# Variants of an antibody Fv against cytochrome b-c1 complex subunit 7-2

The target is mitochondrial cytochrome b-c1 complex subunit 7-2 from Arabidopsis thaliana.

Target sequence: MASFLQRLVDPRKNFLARMHMKSVSNRLRRYGLRYDDLYDPLYDLDIKEALNRLPREIVDARNQRLMRAMDLSMKHEYLPDNLQAVQTPFRSYLQDMLALVKRERAEREALGALPLYQRTIP

Starting Fv, numbered sequentially along each chain: VH: EVQLVQSGAEVKKPGASVKVSCKASGYNFILNMIHWVRQAPGQGLEWIGYIALYNGEATYARKFQGRVTMTADTSTSTVYMELSSLRSEDTAVYYCARNLYILFRVFAYWGQGTLVTVSS VL: DVQVTQSPSSLSASVGDRVTITCRSSQSLVDDDGDNYLSWYLHKPGKAPQLLIYEGSTRASGVPDRFSGSGSGTDFTLTISSLQPEDFATYYCQQYYSFPLTFGQGTKVEIK

Structure prediction before any mutation:
């Protein structure tokens, strides 16, 4: 599998992804992946929650792309050129839901961090 | 959180078989590859093989070919490794390990280990 | 089979020291995309191994900054910039370019 692609969604390395967008596009096409497919729900519970809220058909399509990429990776193969050409590696499906989940979590944490004088009158 | 919970320690006689289980929890079990790795006393880590859960196919290191069988039960999210014709040199801690997302050969998550003792 | 060989087999160091472990592969571990198929693990007795570094230089989640990986192709290095008491362990490199997956023989790091 393209380890470079996995690193693109690492929060510590997002700067590198913007510097190499043509290379990122080509690598995603080789495996038939989208950028949003690279987000690991086991790494970040917000991603897991966002995926749980998405329509089943979107999640099923994501899973099928990942299974195909797994098979290609284990064989050290790429998609045929004609299939690579029709891929849409930057067609997003996760970002809006992920942003909503993160906003909701931030609001909960802000309420939990209220100053002591607002929390209780003993 | 991903957890891999393995079955308890086993004591076996030479010539017997052992079947170690590894129960996985976490998102999308079918995308997992579960690897098995062992460490004999005083030795390093040794890869045994893997099972790919999306198709049920397993690949074994040549050293274990013919003595090891890996299977999966998707209904219980459990993978099994059976090692037959046990010898004293098979005494080891056996680990299951799961891939780091799309890095199917990188062992990001490990079970707690299962000690198998083959007493001569 | 691809073999990886670590050096040294063991070492002793004091807290605060810089520690360097090398891993040499019998074949190149870099693919057409420039990705290096080498990982580093930490292993303490009685505990499961812990992934430190993958792709030669990428730090796994939760791994302290003092751990770094470098190298490409056949020669790789794990560096601990300032050794801590909890870093007493055996370290393994592992190639994952081709099956069978293989580990180095291990480097035992002992704190003086």
């Amino acid at each position: 599998m393209a380890s470079f692609l996995q690193r693109l969604v690492d929060p510590r390395k997002n700067f590198l992804a913007r510097m190499h967008m043509k290379s990122v596009s080509n690598r995603l096409r080789r495996y038939g992946l989208r950028y949003d497919d690279l987000y690991d729900p086991l790494y970040d519970l917000d991603i897991k929650e966002a995926l749980n809220r998405l329509p089943r058909e979107i999640v099923d399509a994501r899973n099928q792309r990942l299974m195909r990429a797994m098979d290609l990776s284990m064989k050290h193969e790429y998609l045929p050129d004609n299939l690579q050409a029709v891929q849409t590696p930057f067609r997003s499906y996760l970002q809006d839901m992920l942003a909503l989940v993160k906003r909701e979590r931030a609001e909960r944490e802000a309420l939990g961090a209220l100053p002591l004088y607002q929390r209780t009158i003993p | 959180e991903v957890q891999l919970v393995q079955s308890g320690a086993e004591v076996k006689k030479p010539g017997a078989s052992v079947k170690v289980s590894c129960k996985a929890s976490g998102y999308n079990f079918i995308l997992n590859m579960i690897h098995w790795v062992r460490q004999a006393p005083g030795q390093g880590l040794e890869w045994i093989g893997y099972i790919a859960l999306y198709n049920g196919e397993a690949t074994y290191a040549r050293k274990f070919q013919g003595r090891v069988t890996m299977t999966a039960d998707t209904s219980t999210s459990t993978v099994y490794m059976e090692l037959s014709s046990l010898r004293s040199e098979d005494t080891a801690v056996y680990y299951c390990a799961r891939n780091l997302y799309i890095l199917f050969r990188v062992f990001a998550y490990w079970g707690q280990g299962t000690l198998v003792t083959v007493s001569s | 089979d691809v073999q990886v060989t670590q050096s040294p087999s063991s070492l002793s160091a004091s807290v605060g020291d810089r520690v360097t472990i090398t891993c040499r592969s019998s074949q190149s571990l870099v693919d057409d995309d420039g990705d290096n198929y080498l990982s580093w693990y930490l292993h303490k007795p009685g505990k499961a191994p812990q992934l430190l570094i993958y792709e030669g230089s990428t730090r796994a989640s939760g791994v302290p900054d003092r751990f770094s990986g470098s190298g490409s192709g056949t020669d790789f290095t794990l560096t601990i910039s300032s050794l801590q008491p909890e870093d007493f362990a055996t370290y393994y490199c592992q190639q994952y370019y081709s099956f069978p997956l293989t580990f180095g023989q291990g480097t035992k790091v002992e704190i003086k």

All structures, and all gains, losses and unchanged outcomes, are computed rather than measured.

1. Heavy-chain N28→I/M33→F/I102→L leaves predicted binding about the same. I28 makes no steady contact, F33 covers target M70 and M74 as methionine did, and residue 102 in CDR-H3 moves from target Q6 to L38. The starting Fv remains the parent sequence.

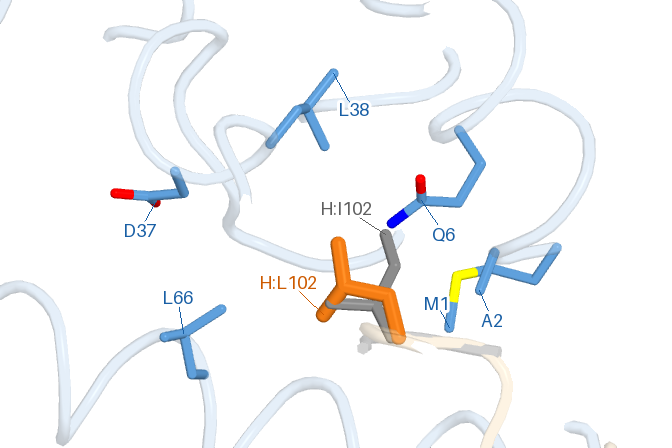
Heavy-chain I102→L, with the old side chain in gray, the new one in orange, and target residues including Q6 and L38 in blue. These views use one predicted model apiece and draw its polar contacts as dashes; a bond that most other predictions lack is treated as absent in the text.

2. With heavy-chain F104→P, the modelled interface improves. Proline keeps this CDR-H3 position against target M70 and S73 and adds M74, although heavy-chain L31 and Y54 lose contact with M70. Its compact ring may fit this helical surface better or restrain the loop. The mutation is carried forward.

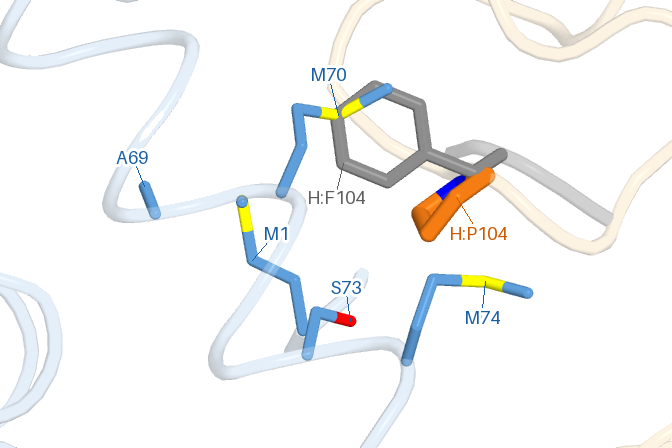
Heavy-chain F104→P beside target M70, S73 and M74.

3. Heavy-chain A52→K is expected to reduce affinity. Lysine gives this previously unengaged CDR-H2 position a salt bridge to target D71, but heavy-chain P104 loses its packing against target M70 and S73. That loss may outweigh the new charge pair, and the design is set aside.

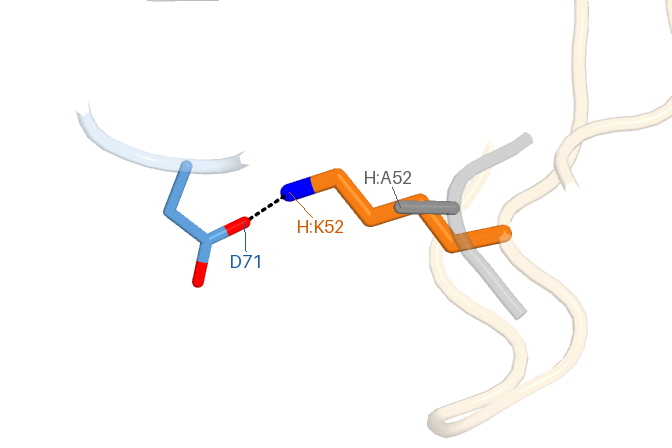
Heavy-chain A52→K beside target D71.

4. Heavy-chain R105→V with light-chain G56→A/F99→S is predicted to bind far more weakly. Valine still touches target M74 but loses arginine's hydrogen bonds to the M74 backbone and H76. Light-chain S99 gives up phenylalanine's contact with M74, while residue 56 stays unengaged. Stripping contacts from both chains around M74 is a plausible cause, though no mutation is isolated.

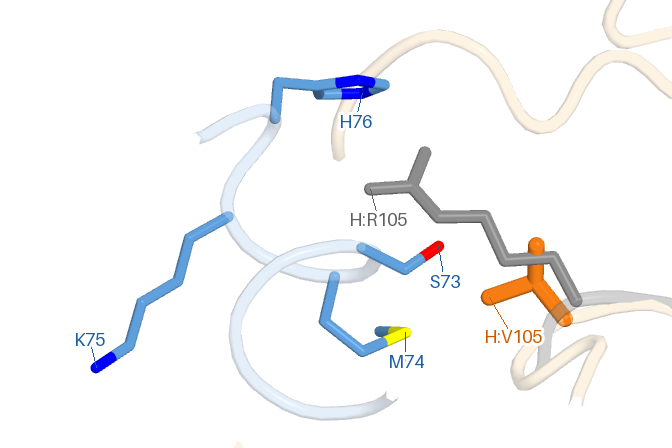
Heavy-chain R105→V near target M74 and H76.

5. Heavy-chain I102→L/L103→N/R105→H has little effect on expected affinity. L102 adds hydrophobic contacts with target L38, L66 and M70, whereas N103 largely withdraws from target S3 and Q6. H105 holds target M74 but loses H76. These gains and losses may cancel, and the parent sequence stands.

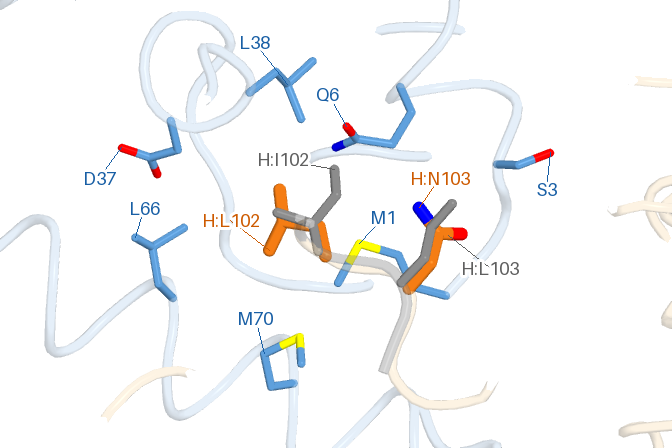
Heavy-chain I102→L/L103→N among target S3, Q6, L38, L66 and M70.

6. Combining heavy-chain M33→F/A52→K with light-chain L101→F makes the modelled interaction stronger. F33 retains contact with target M70 and M74, K52 pairs with target D71, and light-chain F101 now grazes M74. Unlike in design 3, heavy-chain P104 keeps its packing, so the added rings may help accommodate the lysine. All three mutations enter the parent sequence.

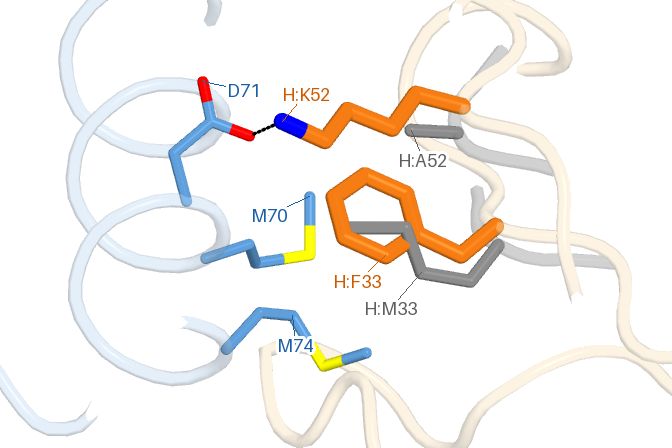
Heavy-chain M33→F/A52→K facing target M70, D71 and M74.

7. Light-chain E55→L is predicted to be neutral and is not retained. Both side chains rest against target S3, suggesting that this CDR-L2 contact does not need a charge.

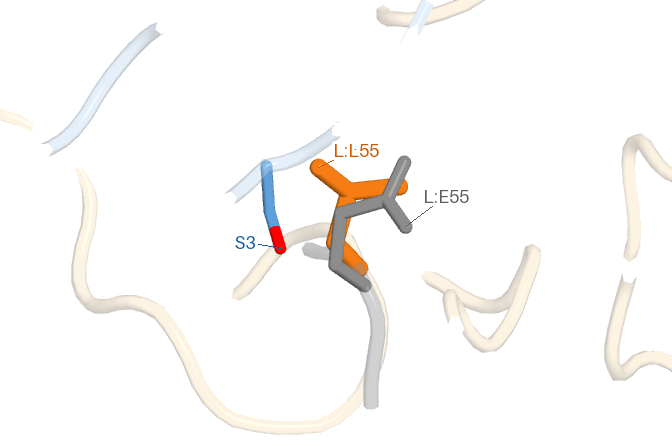
Light-chain E55→L beside target S3.

8. With heavy-chain L103→F/P104→I, the modelled interface deteriorates. F103 adds target S3 to its contacts, and I104 touches the same residues as proline. However, heavy-chain Y101 loses contact with target L66 and a hydrogen bond to the target Y39 backbone, so the bulkier pair may displace the loop.

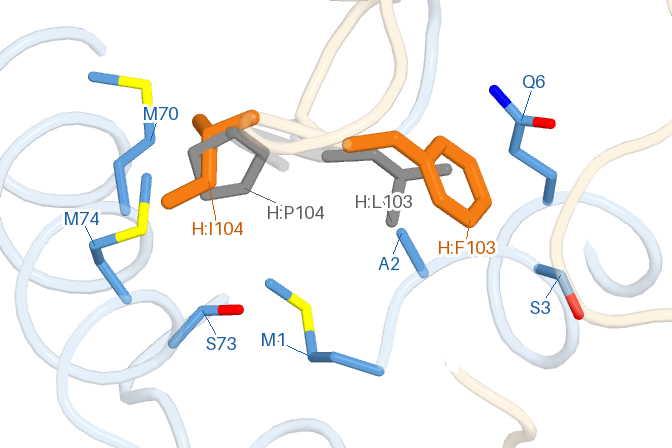
Heavy-chain L103→F/P104→I near target S3, Q6, M70 and M74.

9. Heavy-chain I102→L/L103→N is expected to enhance affinity slightly. Where isoleucine only brushed the target, L102 settles against target L33, L38 and L66, while N103 relinquishes target A2 and Q6. Leucine's shape may suit the hydrophobic patch well enough to offset that loss. Both mutations are kept.

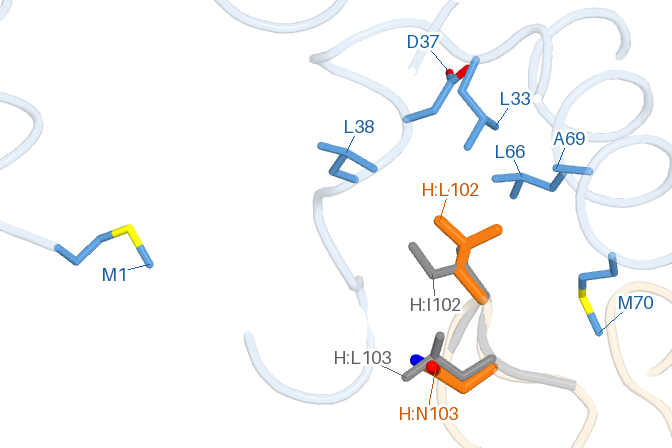
Heavy-chain I102→L/L103→N with target L33, L38 and L66.

10. The heavy-chain Y54→L/P104→W/R105→N design is expected to be a much weaker binder. L54 loses the hydrogen bond to target D71, and N105 loses those to target S73, M74 and H76. Tryptophan keeps target M70 but trades S73 and M74 for M1 and A69. It may be too large for proline's place, although the three effects are not separated here.

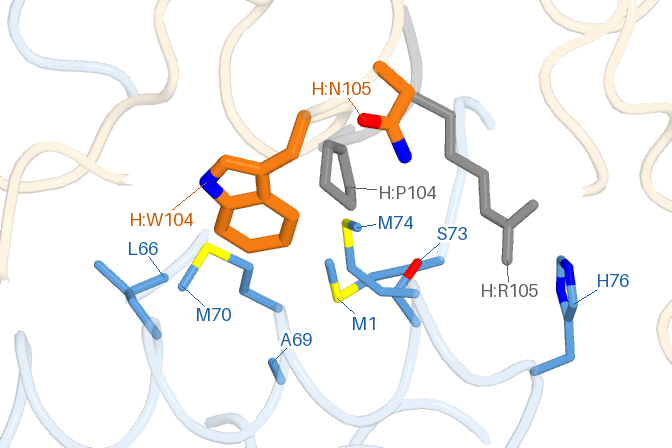
Heavy-chain P104→W/R105→N near target A69, M70, M74 and H76.

11. Predicted affinity holds steady with heavy-chain R105→H and light-chain F99→L. Histidine loses target H76 but still touches M74 and hydrogen-bonds to S73. Leucine makes only marginal contact with target M74, where phenylalanine packed. These losses appear tolerable, but neither mutation is kept.

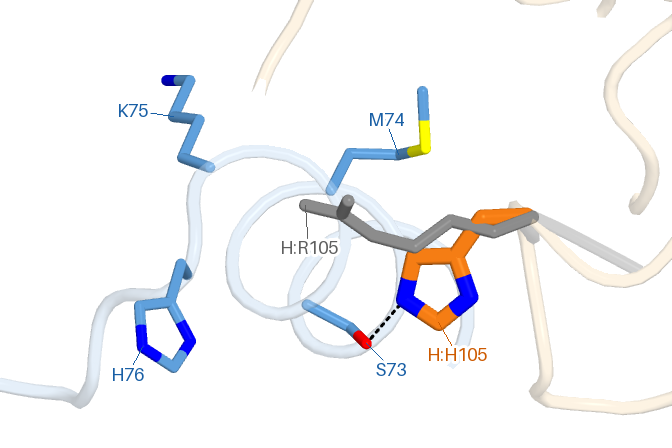
Heavy-chain R105→H beside target S73, M74 and H76.

12. Heavy-chain Y54→H leaves the modelled interaction about as strong as before. Histidine preserves both the contact with target M67 and the hydrogen bond to D71, which may explain why a smaller polar ring suffices. The parent sequence keeps tyrosine.

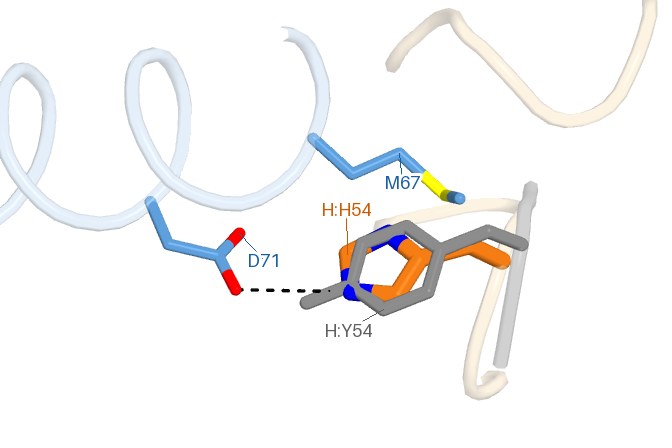
Heavy-chain Y54→H beside target M67 and D71.

13. Heavy-chain R105→N alone is predicted to bind about as tightly as the parent sequence. Asparagine touches target M74 without any of arginine's hydrogen bonds. The large decline in design 10 therefore probably involves heavy-chain position 54 or 104, or the combination. Arginine stays.

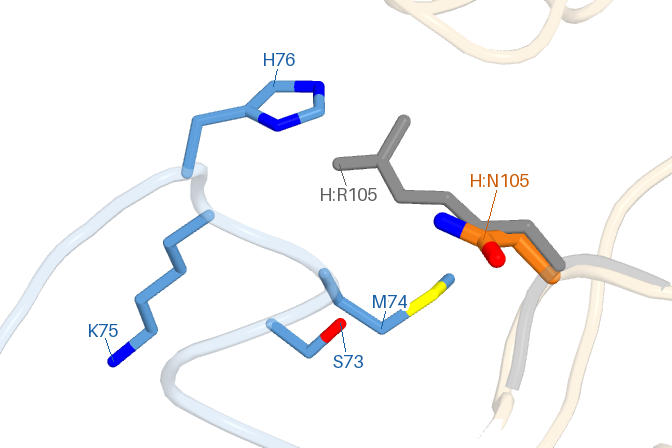
Heavy-chain R105→N near target S73, M74 and H76.

14. With heavy-chain Y101→F/P104→F/R105→G, the modelled interaction gets far weaker. F101 lacks the hydroxyl and loses hydrogen bonds to target R62 and the D37 and Y39 backbones. F104 loses target S73, and G105 makes no steady contact. Heavy-chain F33 and Y50 also release target M74, suggesting a wider disturbance along that helix.

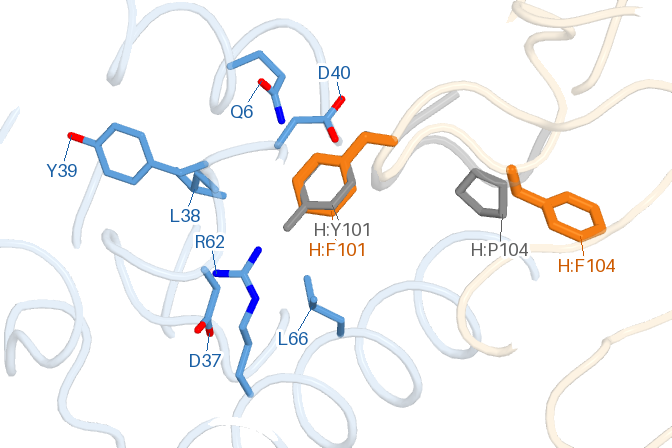
Heavy-chain Y101→F/P104→F with target D37, Y39, R62 and L66.

15. Heavy-chain Y101→F/R105→G produces no appreciable change in expected affinity. Both positions again lose their hydrogen bonds, but F101 still lies against target L38, Y39, D40 and L66. This design differs from design 14 only in retaining heavy-chain P104, which ties that large decline to replacing proline in this background. The parent sequence is unchanged.

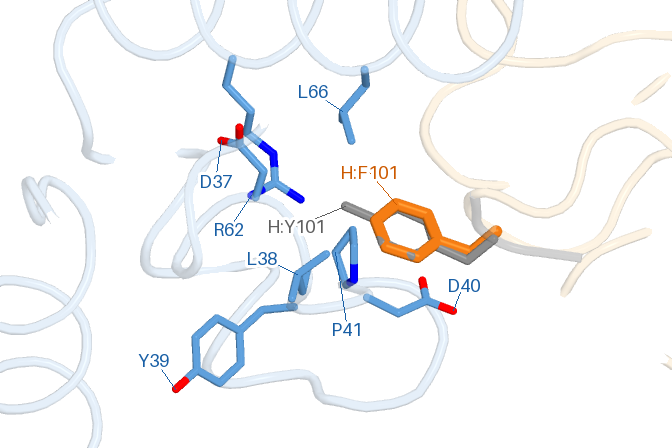
Heavy-chain Y101→F among target L38, Y39, D40 and L66.

16. Heavy-chain Y101→F by itself is neutral for predicted binding and is not adopted. The ring keeps its packing partners except target P41, while the hydrogen bonds disappear. Aromatic packing thus seems to matter more here than the hydroxyl.

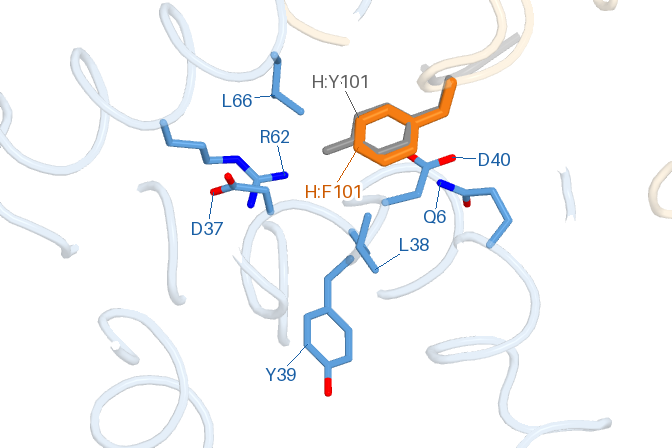
Heavy-chain Y101→F near target D37, L38, Y39 and R62.

17. Heavy-chain N32→Y is predicted to bind slightly more tightly. Both asparagine and tyrosine merely skim target M70 from CDR-H1, so the contacts do not explain the gain. The mutation joins the parent sequence.

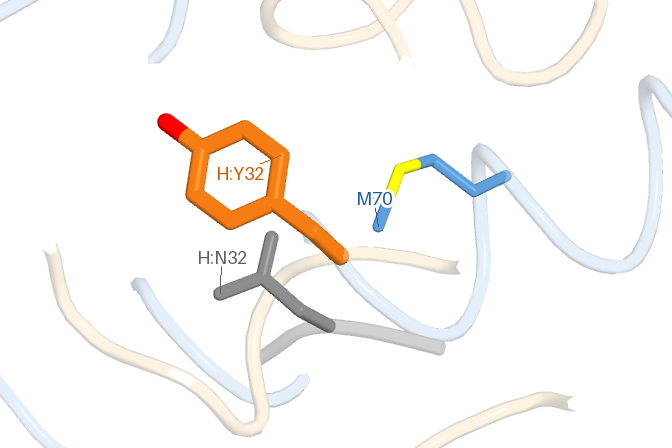
Heavy-chain N32→Y beside target M70.

18. After light-chain F99→I, expected affinity is essentially unchanged. Isoleucine makes less contact with target M74 than phenylalanine, much as leucine did in design 11. A smaller hydrophobic residue appears acceptable at this CDR-L3 position, but F99 is retained.

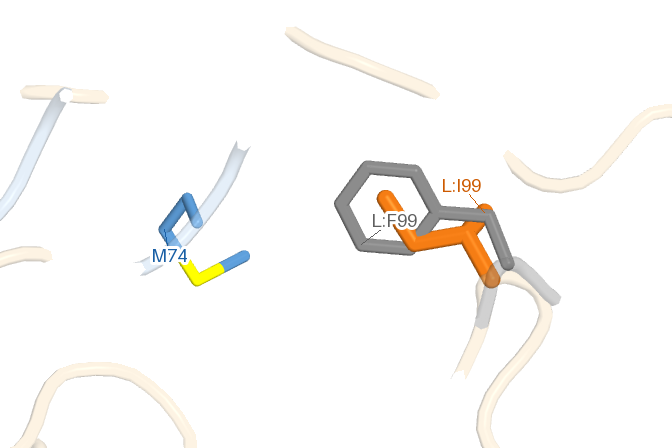
Light-chain F99→I beside target M74.

Design 17 is the best overall and is predicted, with a confidently modelled interface, to bind far more tightly than the starting Fv. It carries heavy-chain N32→Y/M33→F/A52→K/I102→L/L103→N/F104→P and light-chain L101→F.

Final sequence: VH: EVQLVQSGAEVKKPGASVKVSCKASGYNFILYFIHWVRQAPGQGLEWIGYIKLYNGEATYARKFQGRVTMTADTSTSTVYMELSSLRSEDTAVYYCARNLYLNPRVFAYWGQGTLVTVSS VL: DVQVTQSPSSLSASVGDRVTITCRSSQSLVDDDGDNYLSWYLHKPGKAPQLLIYEGSTRASGVPDRFSGSGSGTDFTLTISSLQPEDFATYYCQQYYSFPFTFGQGTKVEIK

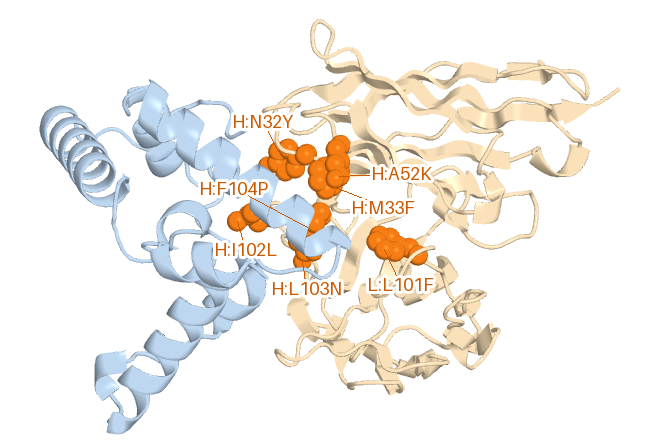
The final complex, with the target in pale blue, the Fv in pale orange and side chains that differ from the start as orange spheres.

The predictions favor a binder that covers two largely hydrophobic target patches. At target M70, S73 and M74, the clearest preference is for proline at heavy-chain 104, with heavy-chain F33 and Y50 and light-chain F99 surrounding M74. At target L38 and L66, they favor an aromatic ring at heavy-chain 101 and, slightly, L102 paired with N103. Tyrosine at heavy-chain 32 adds a small, unexplained benefit.

Polar contacts appear more flexible. Heavy-chain 54 accepts tyrosine or histidine opposite target D71, and the hydrogen bonds of heavy-chain Y101 and R105 can be lost at little predicted cost. The salt bridge from heavy-chain K52 to target D71 is favored only in the company of heavy-chain F33 and light-chain F101. The predictions argue against adding that lysine alone, placing bulky residues at heavy-chain 104, or combining a shortened heavy-chain 105 with a small polar residue at light-chain 99.